# Side-chain swaps in a minibinder against an AsnC family regulator

The target is an AsnC family transcriptional regulator from Pseudomonadota.

Target sequence: MSKPVDNPARKIDSFDRAILRILQKDNKTPQRQIAEAVNLSAAAVQRRIAAMESAGVILRNVALIDPYAIPLTITSVVEVRLHDERVATVDAAKALFRETPEVQQCYYVTGGISFVLVIVTSDVRAYEALTRRLFAENDYIESYRSLIALDRVKADTSIIIP

Starting binder sequence: DDVEEGLRRVRRAISFVFHVLHEVIEAARRNAGNIEGVSIVLEWKRHRDGDDVSFTLTLTVRDSEGNVYELTLYYDDRGNFRLVFRQ

Predicted complex (target, then binder):
């Protein structure tokens, strides 16, 4: 096993931040247009974007899809309690939720519950089958409480870039 | 068996509630101002003392006049099943 390389994560500067703000609004913005907006050459913008992708500052490029267009008609916010918070139990739950496509988001939280999930399924039958597989069939799950969303008012991965 | 029969009852109850929810949402969209709010809460719990499981589904509707209606469906794997309506 090789030792970790002494290669710290790329420190982002004000130019990198300006590029990120543009990309987060429209990832198809031409690099020349970005360059003009941030006062850099197009080559410099390209290098900075490549560096941020390599360093994991930019995780990946994907399309955002409207679930209703598919359609996926059920969205639920789910509070989950584990019967204990031992590392092995928590890691098993994290792995399960991470690998489950219908789990759109998963947060390990404080405040007297273990996880908050956002689950998206095509219909009632799919939702029931999923809750059986994720919760009823897993002994380490103590309880869950589902809050059915009436509307997806804002389901955005954008972040503030100060 | 008892587990499979319990699961079938849960599936029917969930299907019914989602059908009702769908109709309530559509009615609210068509009839703005008559329905002020809808809440659907599903709670499932495994009791540590054994293999007991309980499920609760609560639908709450508030109309434009401030009336609150609550429908609660409860079942467990000991054969208890309750449907309660409150106004």
């Amino acid at each position: 096993m090789s030792k970790p390389v002494d290669n710290p994560a790329r420190k982002i500067d004000s130019f990198d931040r300006a590029i990120l703000r543009i990309l987060q609004k429209d990832n198809k913005t031409p690099q020349r247009q970005i360059a003009e907006a941030v006062n850099l050459s197009a080559a410099a913008v390209q290098r900075r974007i490549a560096a941020m992708e390599s360093a994991g500052v930019i995780l990946r490029n994907v399309a955002l899809i409207d679930p209703y267009a598919i359609p996926l008609t059920i969205t639920s916010v789910v509070e989950v309690r584990l019967h204990d918070e031992r590392v092995a139990t928590v890691d098993a739950a994290k792995a399960l939720f991470r690998e489950t496509p219908e789990v759109q988001q998963c947060y390990y939280v404080t405040g007297g519950i273990s996880f908050v999930l956002v689950i998206v399924t095509s219909d009632v039958r799919a939702y029931e089958a999923l809750t059986r597989r994720l919760f009823a069939e897993n002994d380490y799950i103590e309880s869950y409480r589902s809050l059915i969303a009436l509307d997806r008012v804002k389901a955005d991965t954008s972040i503030i870039i100060p | 068996d008892d587990v499979e029969e319990g699961l079938r009852r849960v599936r029917r109850a969930i299907s019914f509630v989602f059908h009702v929810l769908h109709e309530v949402i559509e009615a609210a969209r068509r009839n703005a101002g008559n329905i002020e709010g809808v809440s659907i809460v599903l709670e499932w719990k495994r009791h540590r003392d054994g293999d007991d499981v309980s499920f609760t589904l609560t639908l709450t509707v508030r109309d434009s006049e401030g009336n609150v209606y609550e429908l609660t469906l409860y079942y467990d794997d000991r054969g208890n099943f309750r449907l309660v309506f409150r106004q």

All structures and effects on binding described here are computed predictions, not measurements.

## I40A+R48Q

Both swaps lie in the binder's first strand. Ile40 rests against target Ile148 and shares a backbone hydrogen bond with it, while Arg48 only grazes target His83. Predicted binding is essentially unchanged, so the starting design remains the running best. Ala40 merely brushes target Ser146 and Ile148, Gln48 finds no lasting partner, and binder Leu42 loses its packing against Ser146. Neither original side chain appears essential.

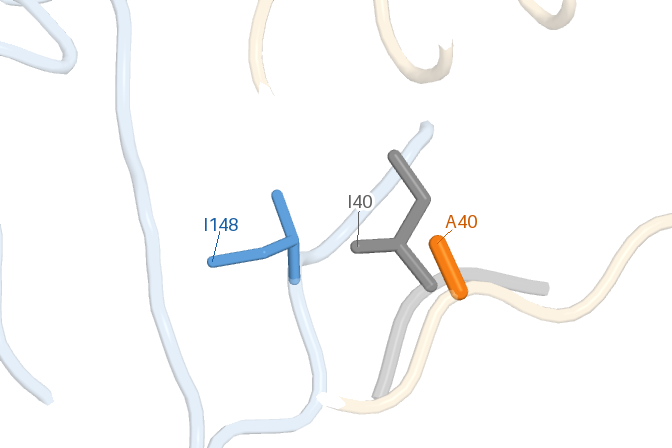
I40A beside target Ile148, with the old side chain in gray, the new one in orange and target residues in blue. Each close-up shows one of several predicted models, with close polar atoms joined by dashes; the text counts only contacts that most of the models share.

## L42G

Binder Leu42, in the same strand, forms a backbone hydrogen bond with target Ser146 and lies against Ser146 and Ile148. The mutant's predicted binding is weaker, and the swap is dropped. No reliable pose emerges. Glycine removes the side chain and adds flexibility, which probably loosens a strand that pairs with the target.

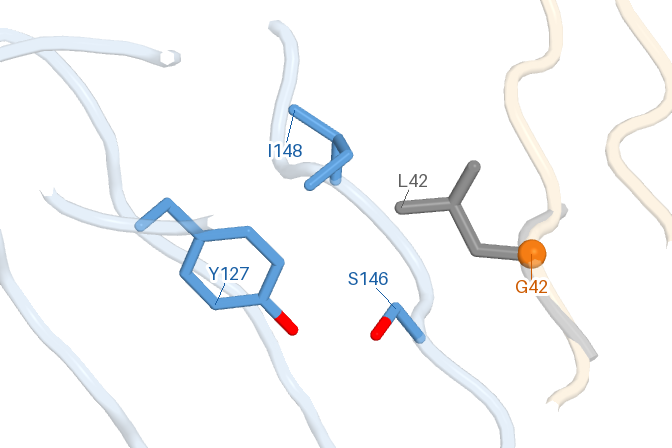
L42G with target Tyr127, Ser146 and Ile148.

## R11N

Arg11, in the binder's first helix, has no persistent contact with the target. Asparagine leaves predicted binding about level and is not kept. Asn11 has no partner either, so the lost charge seems to matter little.

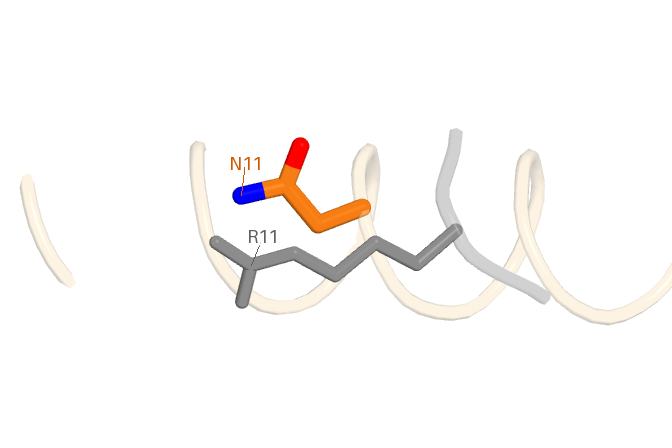
R11N with the old binder overlaid on the new pose and no target residue near enough to draw.

## L42P

Proline replaces binder Leu42, the strand residue that pairs with target Ser146 and touches Ile148. Predicted binding is much weaker, and leucine stays. The complex cannot be modelled with confidence. Proline lacks a backbone amide hydrogen and distorts strands, so it probably disrupts the pairing more severely than glycine does.

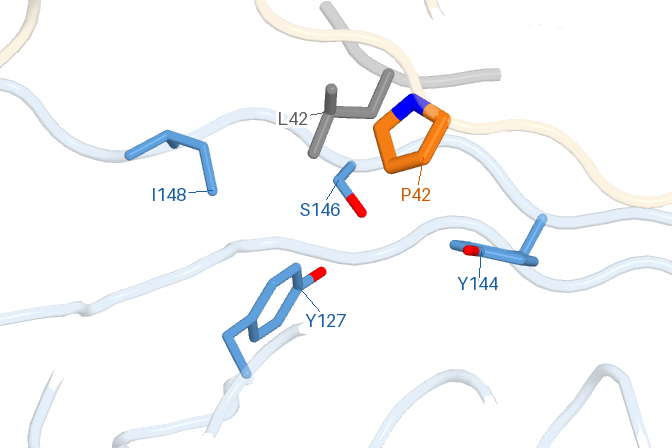
L42P with target Tyr127, Tyr144, Ser146 and Ile148.

## F18E+I40L

Phe18, in the binder's first helix, sits against target Val124 and Tyr127, while binder Ile40 pairs with target Ile148. Together the swaps give much weaker predicted binding and are discarded. The binder's placement becomes uncertain. A charge on a largely nonpolar patch is a plausible cause, although this mutant cannot separate the effects of Glu18 and Leu40.

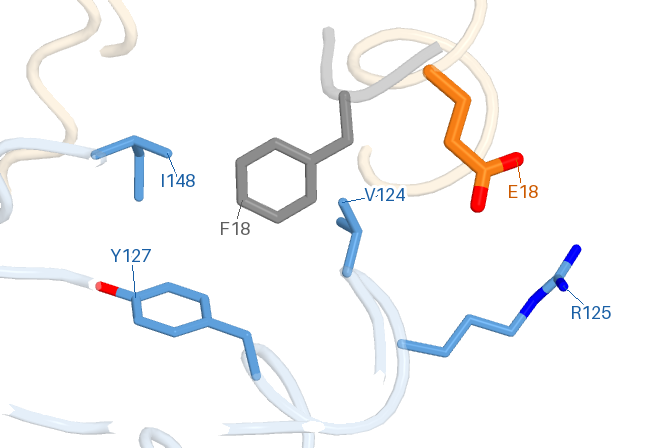
F18E with target Val124, Arg125, Tyr127 and Ile148.

## I40M+K45A

This mutant changes two residues of the binder's first strand: Ile40, against target Ile148, and Lys45, against target Ser143. Predicted binding is weaker, so neither swap is retained. With no dependable pose, the contacts offer no explanation, and either swap could be responsible.

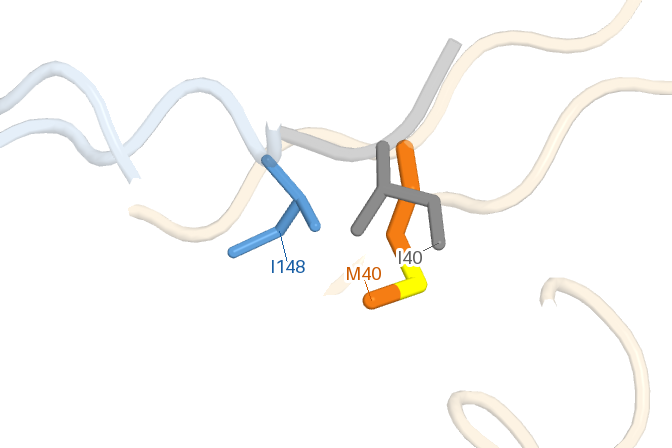
I40M beside target Ile148.

## L7F

Leu7, early in the binder's first helix, makes no stable contact with the target. The swap has little effect on predicted binding and is left behind. Phe7 also stays clear of the target. Binder Arg29 gains a hydrogen bond to the backbone of target Leu150, without evident benefit.

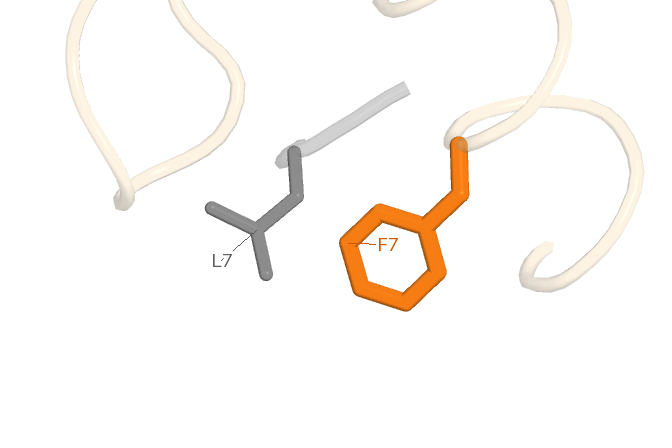
L7F with the old binder overlaid on the new pose and no target residue within drawing range.

## R11Q

Glutamine replaces binder Arg11, which has no regular partner on the target. Predicted binding holds steady, and the running best stands. Like asparagine, glutamine makes no lasting contact, suggesting that this position tolerates neutral polar residues.

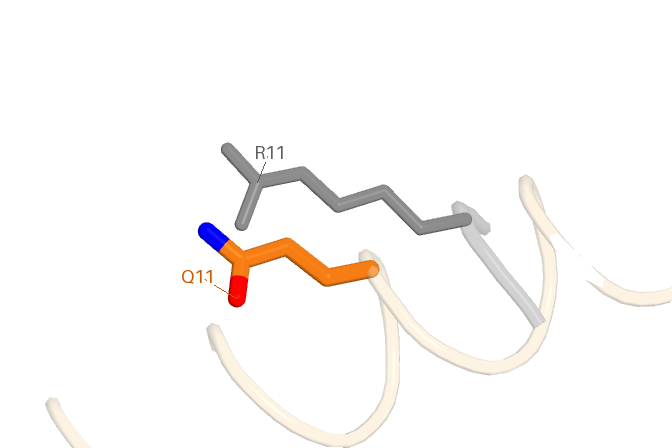
R11Q with the old binder superposed on the new pose and no target residue close enough to show.

## S15H+R46F

Ser15, in the binder's first helix, does not engage the target. Binder Arg46, in the first strand, hydrogen bonds to the backbone of target Ala136, Asn138 and Ile141, and pairs backbone to backbone with Glu142. Predicted binding is much stronger, and this mutant becomes the running best.

His15 forms a hydrogen bond to target Glu128, probably because it reaches farther than serine. Phe46 keeps the Glu142 pairing and trades the other bonds for packing against target Phe135, Ala136 and Ile141. The binder also loses the salt bridge from Glu43 to target Arg145, and the packing of Leu42 and Trp44 against target Ser146 and Ala136, respectively. The gain cannot be assigned to either swap alone.

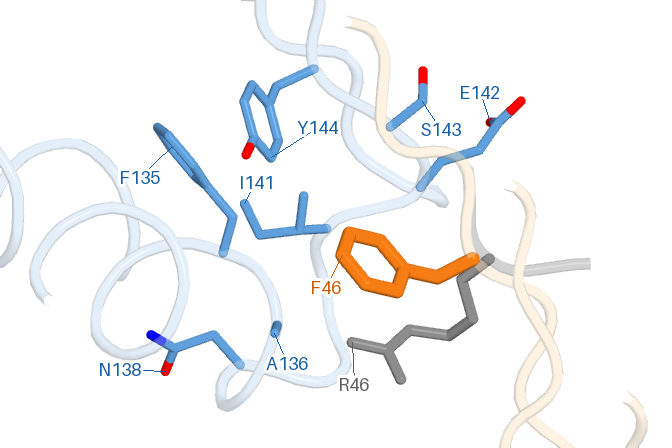
R46F with target Phe135, Ala136, Asn138, Ile141, Glu142, Ser143 and Tyr144.

## F18S+F46K

Binder Phe18 now touches target Val124, Tyr127 and Glu128, and binder Phe46 covers target Phe135, Ala136 and Ile141. Replacing both makes predicted binding much weaker, and the mutant is set aside. No trustworthy pose is obtained. Losing aromatic packing in both helix and strand is the likely cause, but each swap's share is unknown.

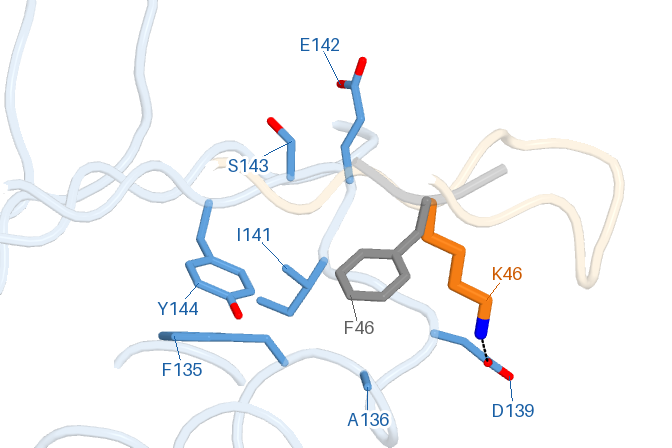
F46K with target Phe135, Ala136, Asp139, Ile141, Glu142, Ser143 and Tyr144.

## L42I

In the running best, binder Leu42 meets the target through its backbone hydrogen bond to Ser146. Predicted binding with isoleucine is comparable, and leucine is retained. Ile42 makes the same bond. Isoleucine suits strands, whereas glycine and proline do not, so backbone shape probably matters most here.

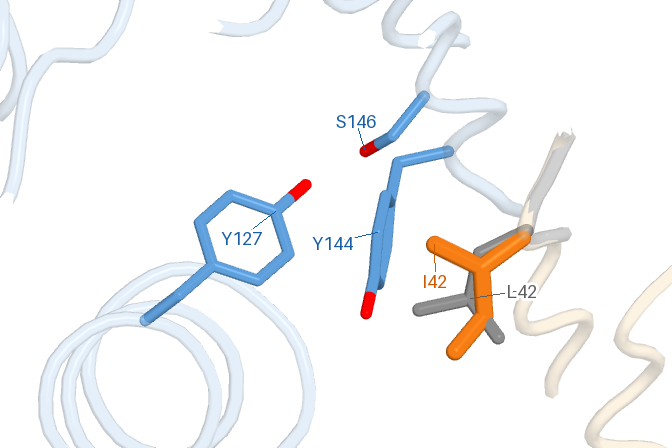
L42I with target Tyr127, Tyr144 and Ser146.

## H22D

His22, in the binder's first helix, leans against target Val124. With aspartate, predicted binding is stronger, and the swap joins the running best. Asp22 touches the same valine, so the contacts do not explain the gain. Smaller size or negative charge may help.

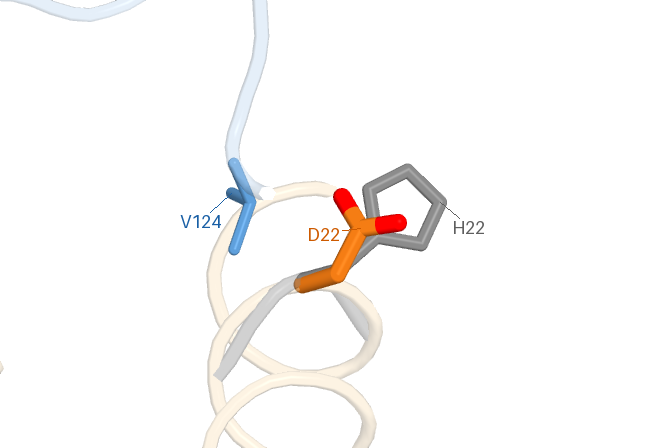
H22D beside target Val124.

## F18R

Binder Phe18, at this stage against target Val124 and Glu128, becomes arginine. Much weaker predicted binding follows, and phenylalanine stays. The binder has no well-defined placement, despite the chance of a salt bridge to Glu128. This single swap isolates position 18 and, in line with the glutamate and serine mutants, suggests that it needs a large nonpolar side chain.

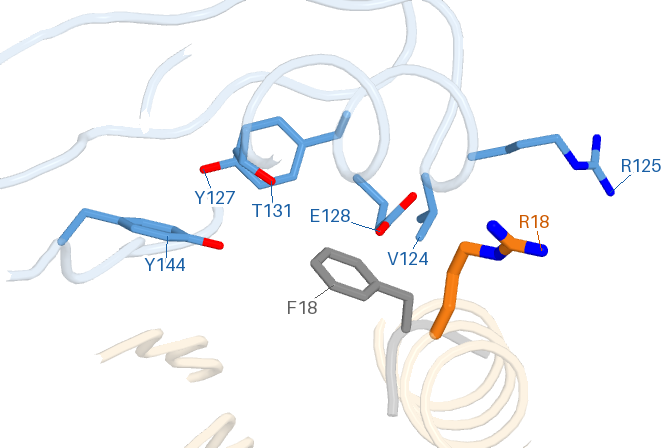
F18R with target Val124, Arg125, Tyr127, Glu128, Thr131 and Tyr144.

## V38T

Val38, in the loop before the binder's first strand, contacts target Leu150. Predicted binding barely moves, and the swap is not adopted. Thr38 preserves the contact, probably because its branched shape resembles valine's.

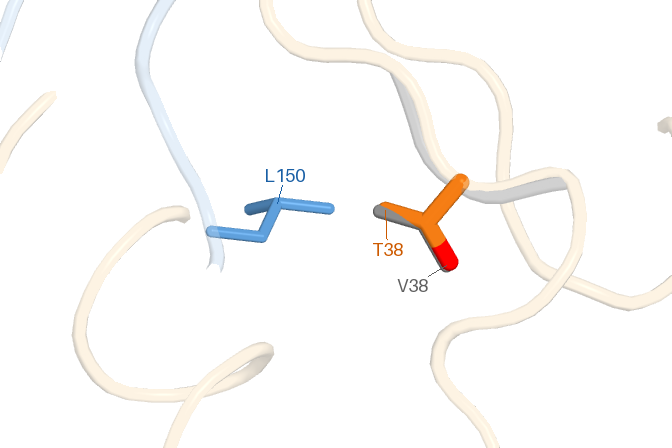
V38T beside target Leu150.

## F46R+T56D

Binder Phe46, lying against target Phe135, Ala136 and Ile141, reverts to arginine. Thr56, in the binder's second strand and without a steady target partner, becomes aspartate. The pair yields much stronger predicted binding and is carried into the running best.

Arg46 hydrogen bonds to the backbone of target Phe135, Ala136, Asn138 and Ile141, forms a salt bridge with Asp139 and keeps the Glu142 pairing. Binder Arg48 gives up bonds it had been making to the backbone of Phe135, Ala136 and Asn138. Binder Glu43 regains its salt bridge to target Arg145, and binder Trp44 gains packing against target Ile141 and Ser143.

Arginine plausibly suits the carbonyls exposed where the target helix ends in a loop. Asp56 does not engage the target but could act indirectly, so neither swap earns sole credit. The result also suggests that the earlier gain owed more to His15 than to Phe46.

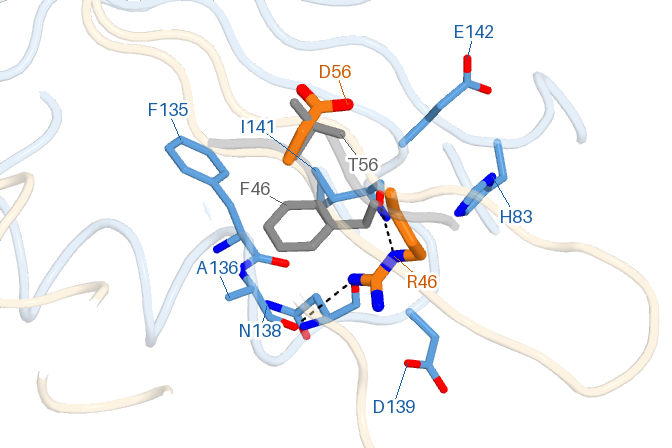
F46R+T56D with target His83, Phe135, Ala136, Asn138, Asp139, Ile141 and Glu142.

## D22F+E43H

Binder Asp22 touches target Val124, while binder Glu43 lies along target Arg145 and forms a salt bridge with it. Predicted binding is much weaker, and the running best is unchanged.

Phe22 and His43 touch the same partners, but the salt bridge is gone. Binder Leu21, Ile25 and Trp44 lose contact with target Val124, Ile74 and Ile141, respectively, while binder Ile14 gains contact with target Glu128. The bulky ring may displace the helix, and the lost charge pair may add to the cost, but the two effects are not separated.

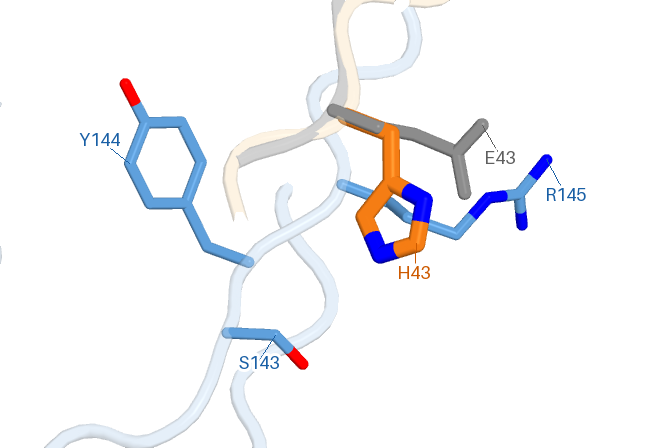
E43H with target Ser143, Tyr144 and Arg145.

## The final design

The best design overall carries S15H+H22D+T56D, with arginine restored at position 46. Its predicted binding is much stronger than that of the starting design, and its interface is modelled with confidence.

Final binder sequence: DDVEEGLRRVRRAIHFVFHVLDEVIEAARRNAGNIEGVSIVLEWKRHRDGDDVSFDLTLTVRDSEGNVYELTLYYDDRGNFRLVFRQ

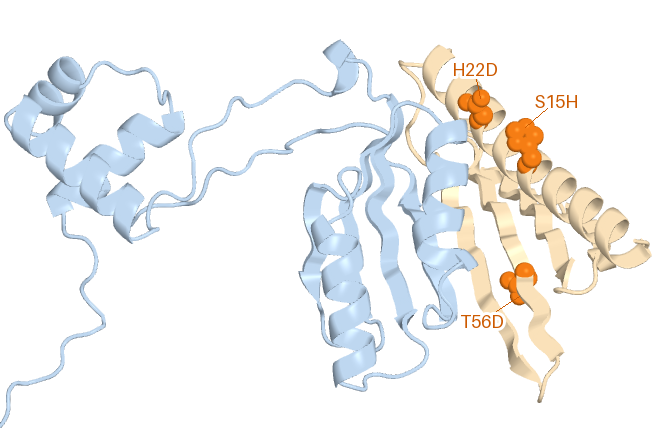
The final complex, with the target in pale blue, the binder in pale orange and side chains that differ from the start as orange spheres.

## What the target wants from a binder

The predictions favor a binder strand, residues 40 to 46, paired through its backbone with the target strand from Glu142 to Ile148. Binder position 42 suits leucine or isoleucine, and glycine and proline are best avoided there. Along this strand, the favored design has Glu43 opposite target Arg145 and Trp44 against target Ala136, Ile141, Ser143 and Tyr144. Binder Arg46 bonds to the target's helix end and Asp139, although its benefit is seen only together with Asp56.

On the binder helix, the predictions favor a large nonpolar residue at position 18 against target Val124, and disfavor charged or small polar replacements. They also favor a hydrogen-bonding histidine at 15 facing target Glu128, and aspartate over an aromatic ring at 22, although only the histidine-to-aspartate change is tested alone.

Binder Leu21, Ile25, Ile35, Val38 and Ile40 add nonpolar cover over target Ile74, Val124, Ile148 and Leu150. The swaps tried at binder positions 7, 11 and 38 leave predicted binding about the same, so those sites appear to offer the most freedom.